# Changing a minibinder against a GCN5 family acetyltransferase

The target is a bacterial GCN5 family acetyltransferase.

Target sequence: MSNFPIAVDEKMVGEYPAETKSGGGYFYDDVLEYRVWCRPWLGAPDEFDGEIYYYAFSSFEAAKEFSDNTTGSEQPLVLVRQLEWIDEPTPGQFIPMKGERITEWLVEWLQGNKRSEQTISQFIEASVGA

Starting binder: GKSGVKILHILKRENEDGKTIDLTIRIPIKPGRAAVLQFSNVKLDKKEELLEKIKRKLKKFFTRKYGAEDDDMEDVYKQLEKAVQ

Predicted starting complex, target first:
Amino acid sequence: MSNFPIAVDEKMVGEYPAETKSGGGYFYDDVLEYRVWCRPWLGAPDEFDGEIYYYAFSSFEAAKEFSDNTTGSEQPLVLVRQLEWIDEPTPGQFIPMKGERITEWLVEWLQGNKRSEQTISQFIEASVGA
Amino acid sequence: GKSGVKILHILKRENEDGKTIDLTIRIPIKPGRAAVLQFSNVKLDKKEELLEKIKRKLKKFFTRKYGAEDDDMEDVYKQLEKAVQ
């Protein structure tokens, strides 16, 4: 059984911007796609005449299988959408943010970080109480 | 277009310096899977040179993956030219 969410909209896989915002933001709202970056100079297939490229996948399992069978590829990353997140401009100072942004995460960061309605307020309360 | 010709999704973004662009080219493979090629910080005065390089790179991909011939590539090149203008 997969430990990682399937892309929220399969038809949009591959349609999201390659360039993303920086900063982790602590919590995510949606998984958009999994990505496997490929570098021909590391032995990946030279699909585009020397250029780096990536494949986007709707599931972690498909991305992992591709990555494991493709020399020169990275391990899968995940593109997430964030509607509310935490900015930390100074270590230990947490600012709740609202909006919409897309970030590229390590897949491991998904574990335990799905946002619910109370997640941000509870995080802020816990950080003050510590 | 012919059976096997793919619809590309191409995003052009002008960077804040007013002198470079980013270009992202997406090729749907099947539901839930796409290949993506990205060019960053391309100088605007080199845009036509980049266009010709990308046409060559796309031809290699489509020839290898789909057996595309020169006339199959005409629709792909038109999509690319339109997006880059």

Every structure and outcome here is a computational prediction, not a laboratory measurement.

## 1. Ala34 to Thr and Val36 to Ile

With Ala34 changed to Thr and Val36 to Ile, predicted affinity seems lower than for the starting binder, our initial reference. Both positions lie in binder strand 3, whose backbone hydrogen bonds to target Ala56 and Tyr54. The variant has no reliable placement on the target. Extra bulk may disturb the strand pairing, though either change could be responsible. Neither is kept.

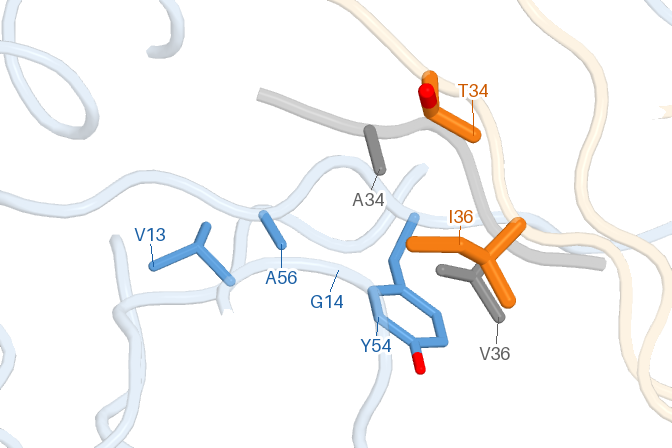
Ala34 to Thr and Val36 to Ile, with old side chains gray, new ones orange, and target Val13, Gly14, Tyr54 and Ala56 blue. The close-ups each come from a single predicted structure, whose polar contacts are dashed; some don't hold up in repeat predictions, and the text doesn't count them.

## 2. Arg26 to Tyr and Lys57 to Tyr

For Arg26 to Tyr with Lys57 to Tyr, modelled affinity versus the reference is far lower. Binder Arg26, in strand 2, hydrogen bonds to the backbone of target Gly14 and Tyr16. Binder Lys57, in helix 1, forms salt bridges with target Asp49 and Glu51. Tyrosines remove both positive charges, which may explain why no convincing complex emerges. The reference stands.

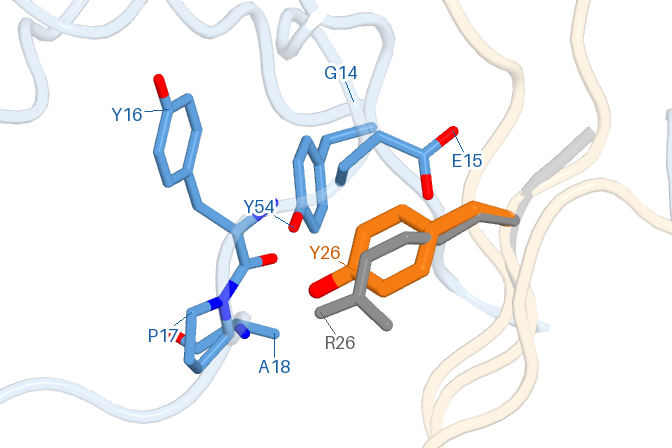
Arg26 to Tyr, overlaid on the reference pose, near target Gly14, Glu15 and Tyr16.

## 3. Leu37 to Val

Per the model, Leu37 to Val probably boosts affinity. In binder strand 3, leucine rests against target Phe48 and Glu51; valine keeps both and adds Tyr53. Elsewhere, binder Gln38 gains a hydrogen bond to target Glu19, and binder Leu58 meets target Phe48. The shorter, strand-favoring valine may let the surfaces settle together. This variant becomes the reference.

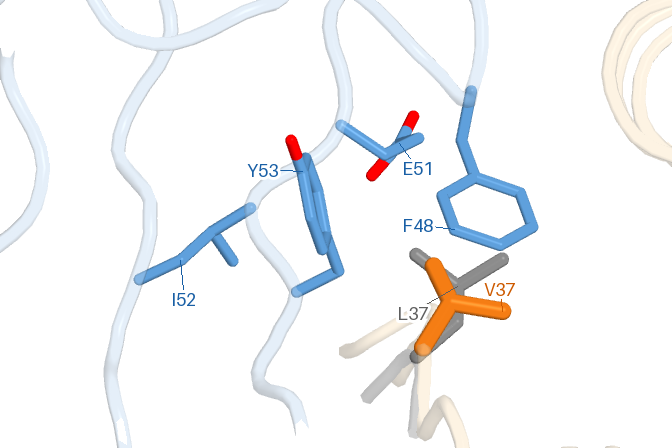
Leu37 to Val beside target Phe48, Glu51 and Tyr53.

## 4. His9 to Lys and Val37 to Phe

If we change His9 to Lys and Val37 to Phe, we expect much looser binding. Binder His9, in strand 1, hydrogen bonds to target Glu15, while binder Val37 fits against target Phe48, Glu51 and Tyr53. The variant's position is uncertain. A phenyl ring may crowd the space that valine fills, but its effect cannot be separated from the lysine's. Both are dropped.

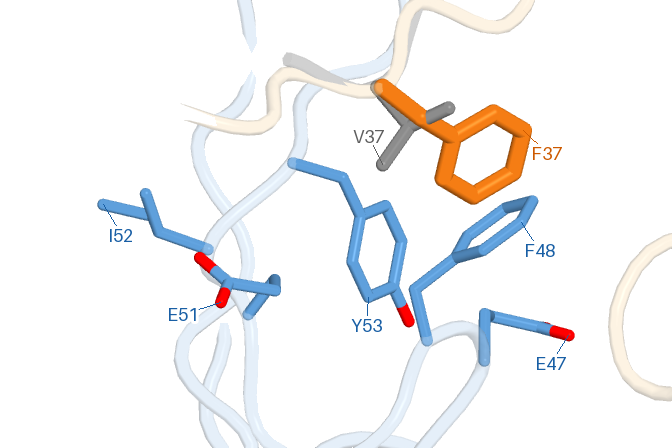
Val37 to Phe among target Phe48, Glu51 and Tyr53.

## 5. Lys57 to Met and Leu58 to His

Lys57 to Met with Leu58 to His is a large predicted loss for binding. In the reference, both helix residues touch target Phe48, and the lysine pairs with target Glu51. No dependable complex is found for the variant. Methionine cannot form the salt bridge and histidine makes a hydrophobic contact more polar, so either could contribute. The reference is unchanged.

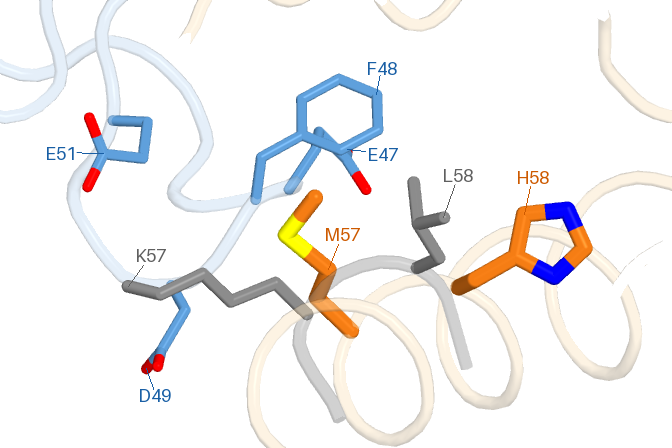
Lys57 to Met and Leu58 to His near target Phe48, Asp49 and Glu51.

## 6. Arg13 to Glu and Ala35 to Val

With Arg13 changed to Glu and Ala35 to Val, computed affinity appears higher than the reference's. In binder strand 3, valine keeps alanine's contact with target Tyr55 and also reaches Phe48. In strand 1, binder Arg13 had a salt bridge to target Glu19, whereas glutamate finds no lasting partner. Binder Gln38 also loses its hydrogen bond to that residue. Better hydrophobic packing plausibly outweighs these losses, although neither change is tested alone. Both enter the reference.

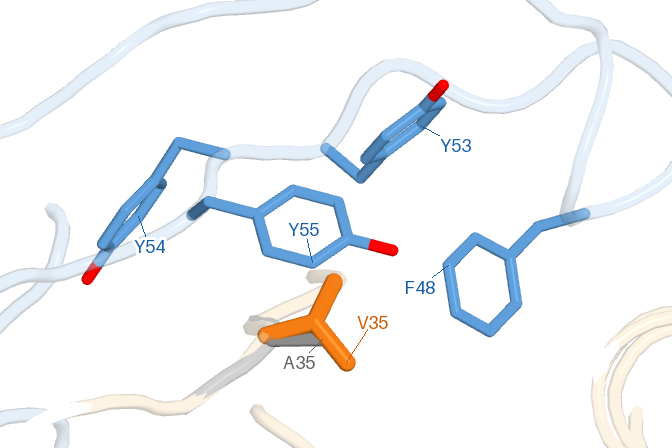
Ala35 to Val with target Phe48, Tyr53 and Tyr55.

## 7. Ala34 to Val

For Ala34 to Val, predicted affinity is far below the reference's. Valine preserves the backbone hydrogen bond to target Ala56 and adds contact with target Gly14. However, binder Val36 loses its packing against that glycine, as does binder His9 against target Glu15. A branched side chain here may nudge its neighbors away, which would also fit the threonine in variant 1. Alanine stays.

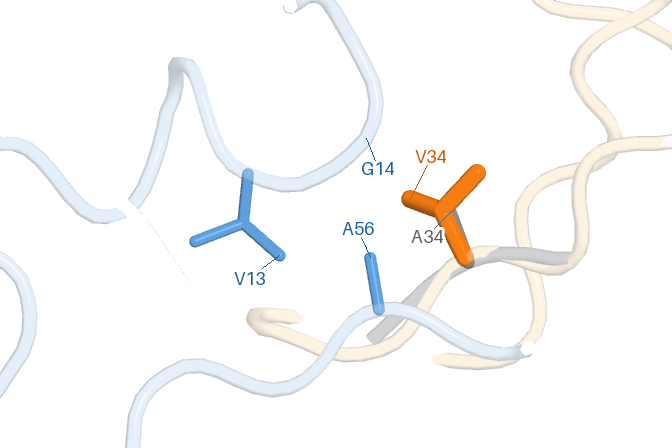
Ala34 to Val beside target Val13, Gly14 and Ala56.

## 8. Pro31 to Asp and Gly32 to Lys

If we change Pro31 to Asp and Gly32 to Lys, modelled binding becomes much looser. In this binder loop, proline only grazes target Glu10, while glycine makes a backbone hydrogen bond with target Ser58. The variant cannot be placed with confidence. Proline's rigidity and glycine's unusual backbone freedom may shape the turn into strand 3, and both are retained.

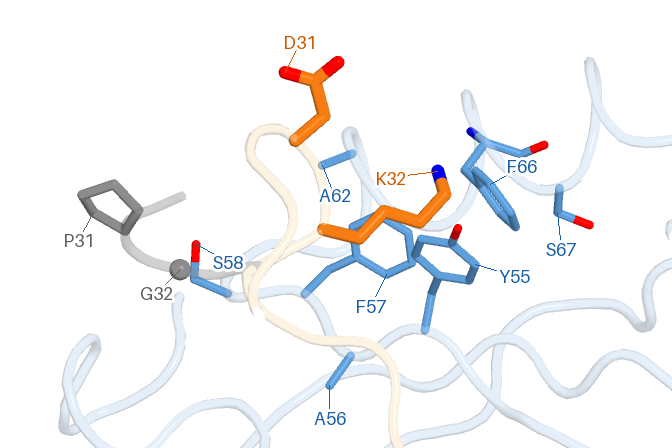
Pro31 to Asp and Gly32 to Lys, overlaid on the reference pose, near target Ala56, Phe57 and Ser58.

## 9. Ile27 to Glu

Per the model, Ile27 to Glu probably lowers affinity sharply. The isoleucine, in binder strand 2, lies against target Phe48; with glutamate, no clear binding arrangement emerges. Burying a negative charge against an aromatic ring in an already acidic target loop is likely costly. The change is discarded.

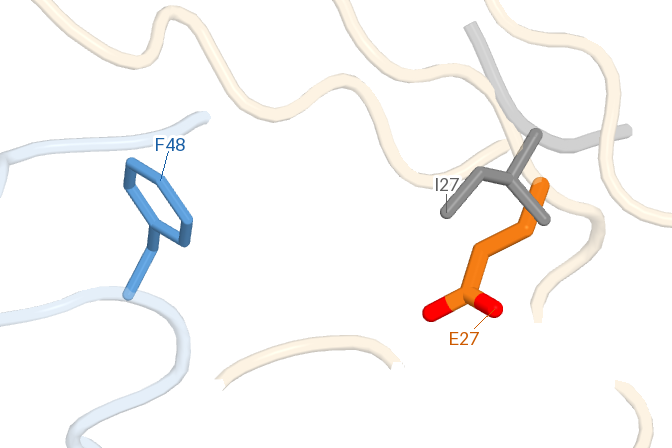
Ile27 to Glu beside target Phe48.

## 10. Pro31 to Tyr

Pro31 to Tyr is a large computed loss for binding. The loop proline only brushes target Glu10, and the variant has no trustworthy placement, so contacts do not explain the result. Since binder Gly32 is untouched, proline itself seems to matter, perhaps for loop shape. It stays.

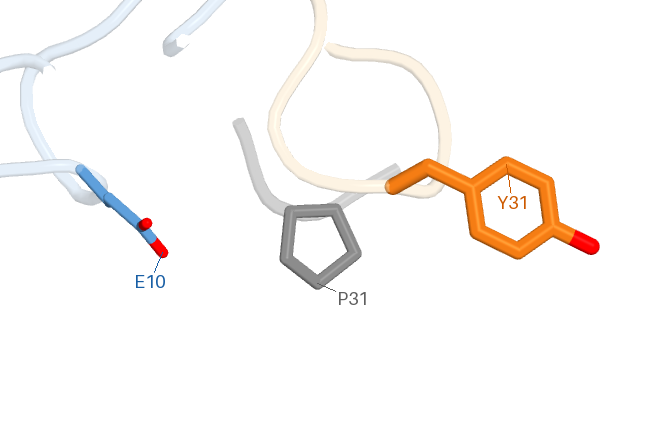
Pro31 to Tyr near target Glu10.

## 11. Arg26 to Gln and Pro31 to His

With Arg26 changed to Gln and Pro31 to His, predicted affinity seems far lower than the reference's. Binder Arg26 lies along target Gly14 and Glu15 and hydrogen bonds to that loop's backbone. The shorter, neutral glutamine may not reach, but the variant's geometry is uncertain, and losing the loop proline could suffice, as variant 10 suggests. Neither change is kept.

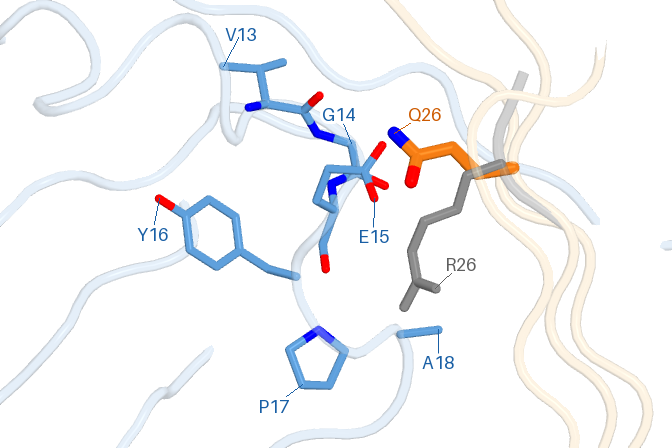
Arg26 to Gln, overlaid on the reference pose, with target Gly14, Glu15 and Tyr16.

## 12. Lys57 to Leu

For Lys57 to Leu, modelled affinity versus the reference is far lower. Leucine still touches target Phe48 and Asp49 but loses the packing and salt bridge with Glu51. Along the helix, binder Leu58 leaves target Phe48, and binder Lys60 loses its hydrogen bond and salt bridge to target Asp46. The lysine's charge appears to hold the helix against this acidic loop, consistent with variants 2 and 5. Lysine remains.

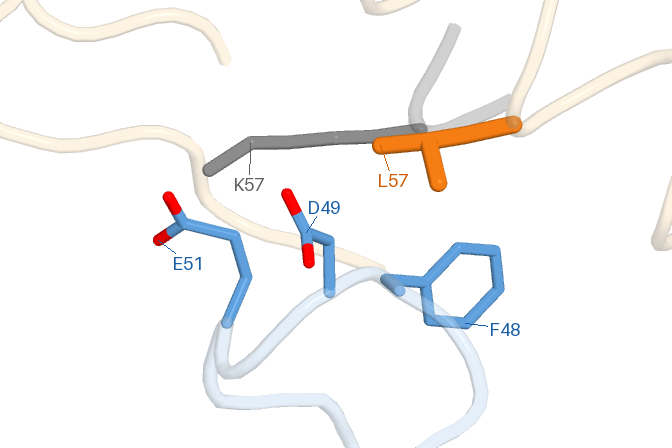
Lys57 to Leu with target Phe48, Asp49 and Glu51.

## 13. Phe61 to Asn

According to the model, Phe61 to Asn probably weakens binding greatly. This phenylalanine in binder helix 1 lies against target Glu47 and Phe48 and shares a backbone hydrogen bond with the former. The variant finds no well-defined position, perhaps because a small polar amide cannot replace the ring's broad surface. The reference stands.

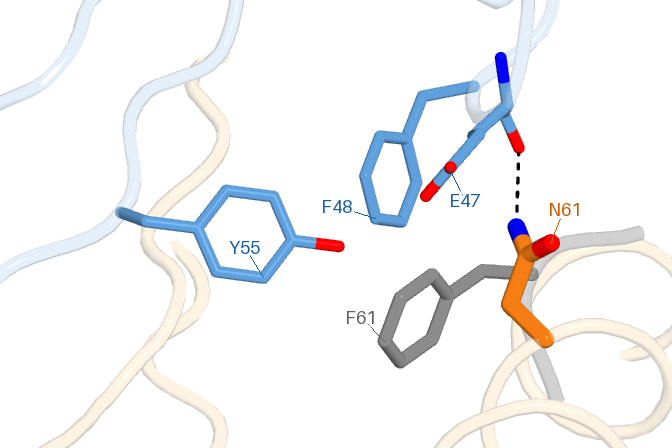
Phe61 to Asn near target Glu47, Phe48 and Tyr55.

## 14. Ile29 to Tyr

If we change Ile29 to Tyr, we expect much looser binding. In binder strand 2, isoleucine hardly reaches target Tyr55, whereas tyrosine makes fuller contact. Meanwhile, binder Lys60 loses its hydrogen bond to the backbone of target Asp46. The ring may shift the binder, but these contacts do not fully explain so large a drop. Isoleucine is retained.

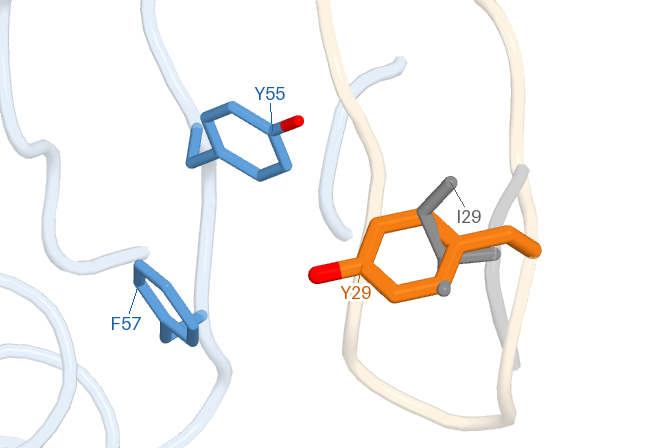
Ile29 to Tyr beside target Tyr55 and Phe57.

## 15. Phe61 to Arg

Phe61 to Arg is a large predicted loss for binding. Arginine could in principle pair with target Glu47, yet no credible complex appears. Together with the asparagine variant, this suggests that the helix needs phenylalanine's nonpolar packing against target Glu47 and Phe48 more than a polar partner here. The change is dropped.

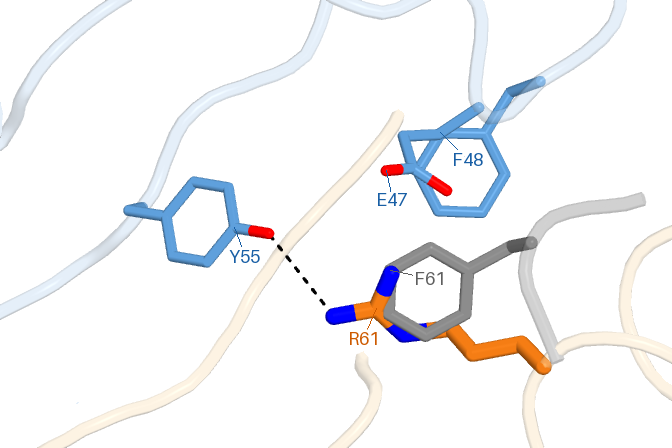
Phe61 to Arg near target Glu47, Phe48 and Tyr55.

## 16. Gln38 to Leu and Lys65 to His

With Gln38 changed to Leu and Lys65 to His, computed affinity appears higher than the reference's. Both original residues make only glancing contacts. In binder strand 3, leucine now nestles against target Trp37 and Ile52 and forms a backbone hydrogen bond with the latter. In helix 1, histidine touches and hydrogen bonds to target Glu47. Binder Val36 loses contact with target Gly14. Longer strand pairing and a better anchored helix may both help, but their shares are unknown. Both changes are kept.

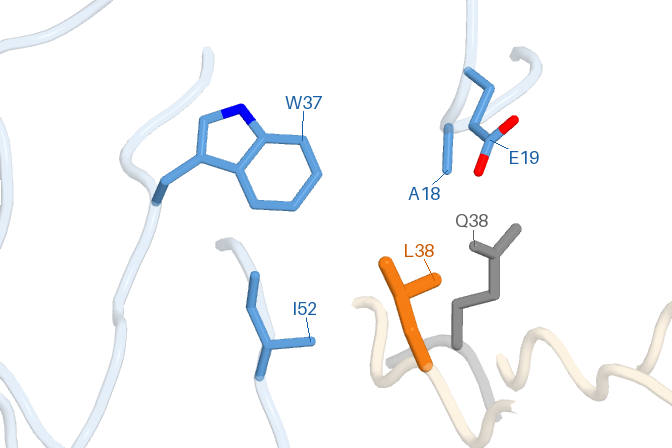
Gln38 to Leu with target Ala18, Glu19, Trp37 and Ile52.

## What the predictions favor

Variant 16 is the best design, with a confidently modelled interface and far better predicted binding than the start. It carries Arg13 to Glu, Ala35 to Val, Leu37 to Val, Gln38 to Leu and Lys65 to His.

Final binder: GKSGVKILHILKEENEDGKTIDLTIRIPIKPGRAVVVLFSNVKLDKKEELLEKIKRKLKKFFTRHYGAEDDDMEDVYKQLEKAVQ

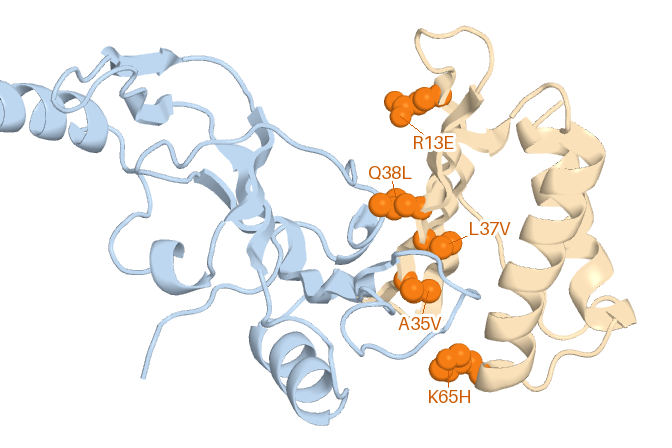
The final complex, with the target pale blue, the binder pale orange, and side chains that differ from the start as orange spheres.

The predictions favor a binder whose backbone at positions 32, 34, 36 and 38 pairs with target Ser58, Ala56, Tyr54 and Ile52. Along this stretch, they prefer a small alanine at 34, compact valines at 35 and 37, and probably a hydrophobic leucine at 38. Target Phe48 is the center of a nonpolar cluster formed by binder Ile27, Val35, Val37, Leu58 and Phe61.

Around that cluster, the favored side chains are basic or able to donate hydrogen bonds. Binder Lys57, Lys60, Arg64 and His65 meet the target's acidic loop from Asp46 to Glu51, while binder His9 and Arg26 hold target Gly14 to Tyr16.

The predictions argue against polar replacements at binder positions 27 and 61, removing the charge at 57, and replacing Pro31. They also disfavor extra bulk at 29 and 34, even where it creates a new contact, and probably at 37 as well.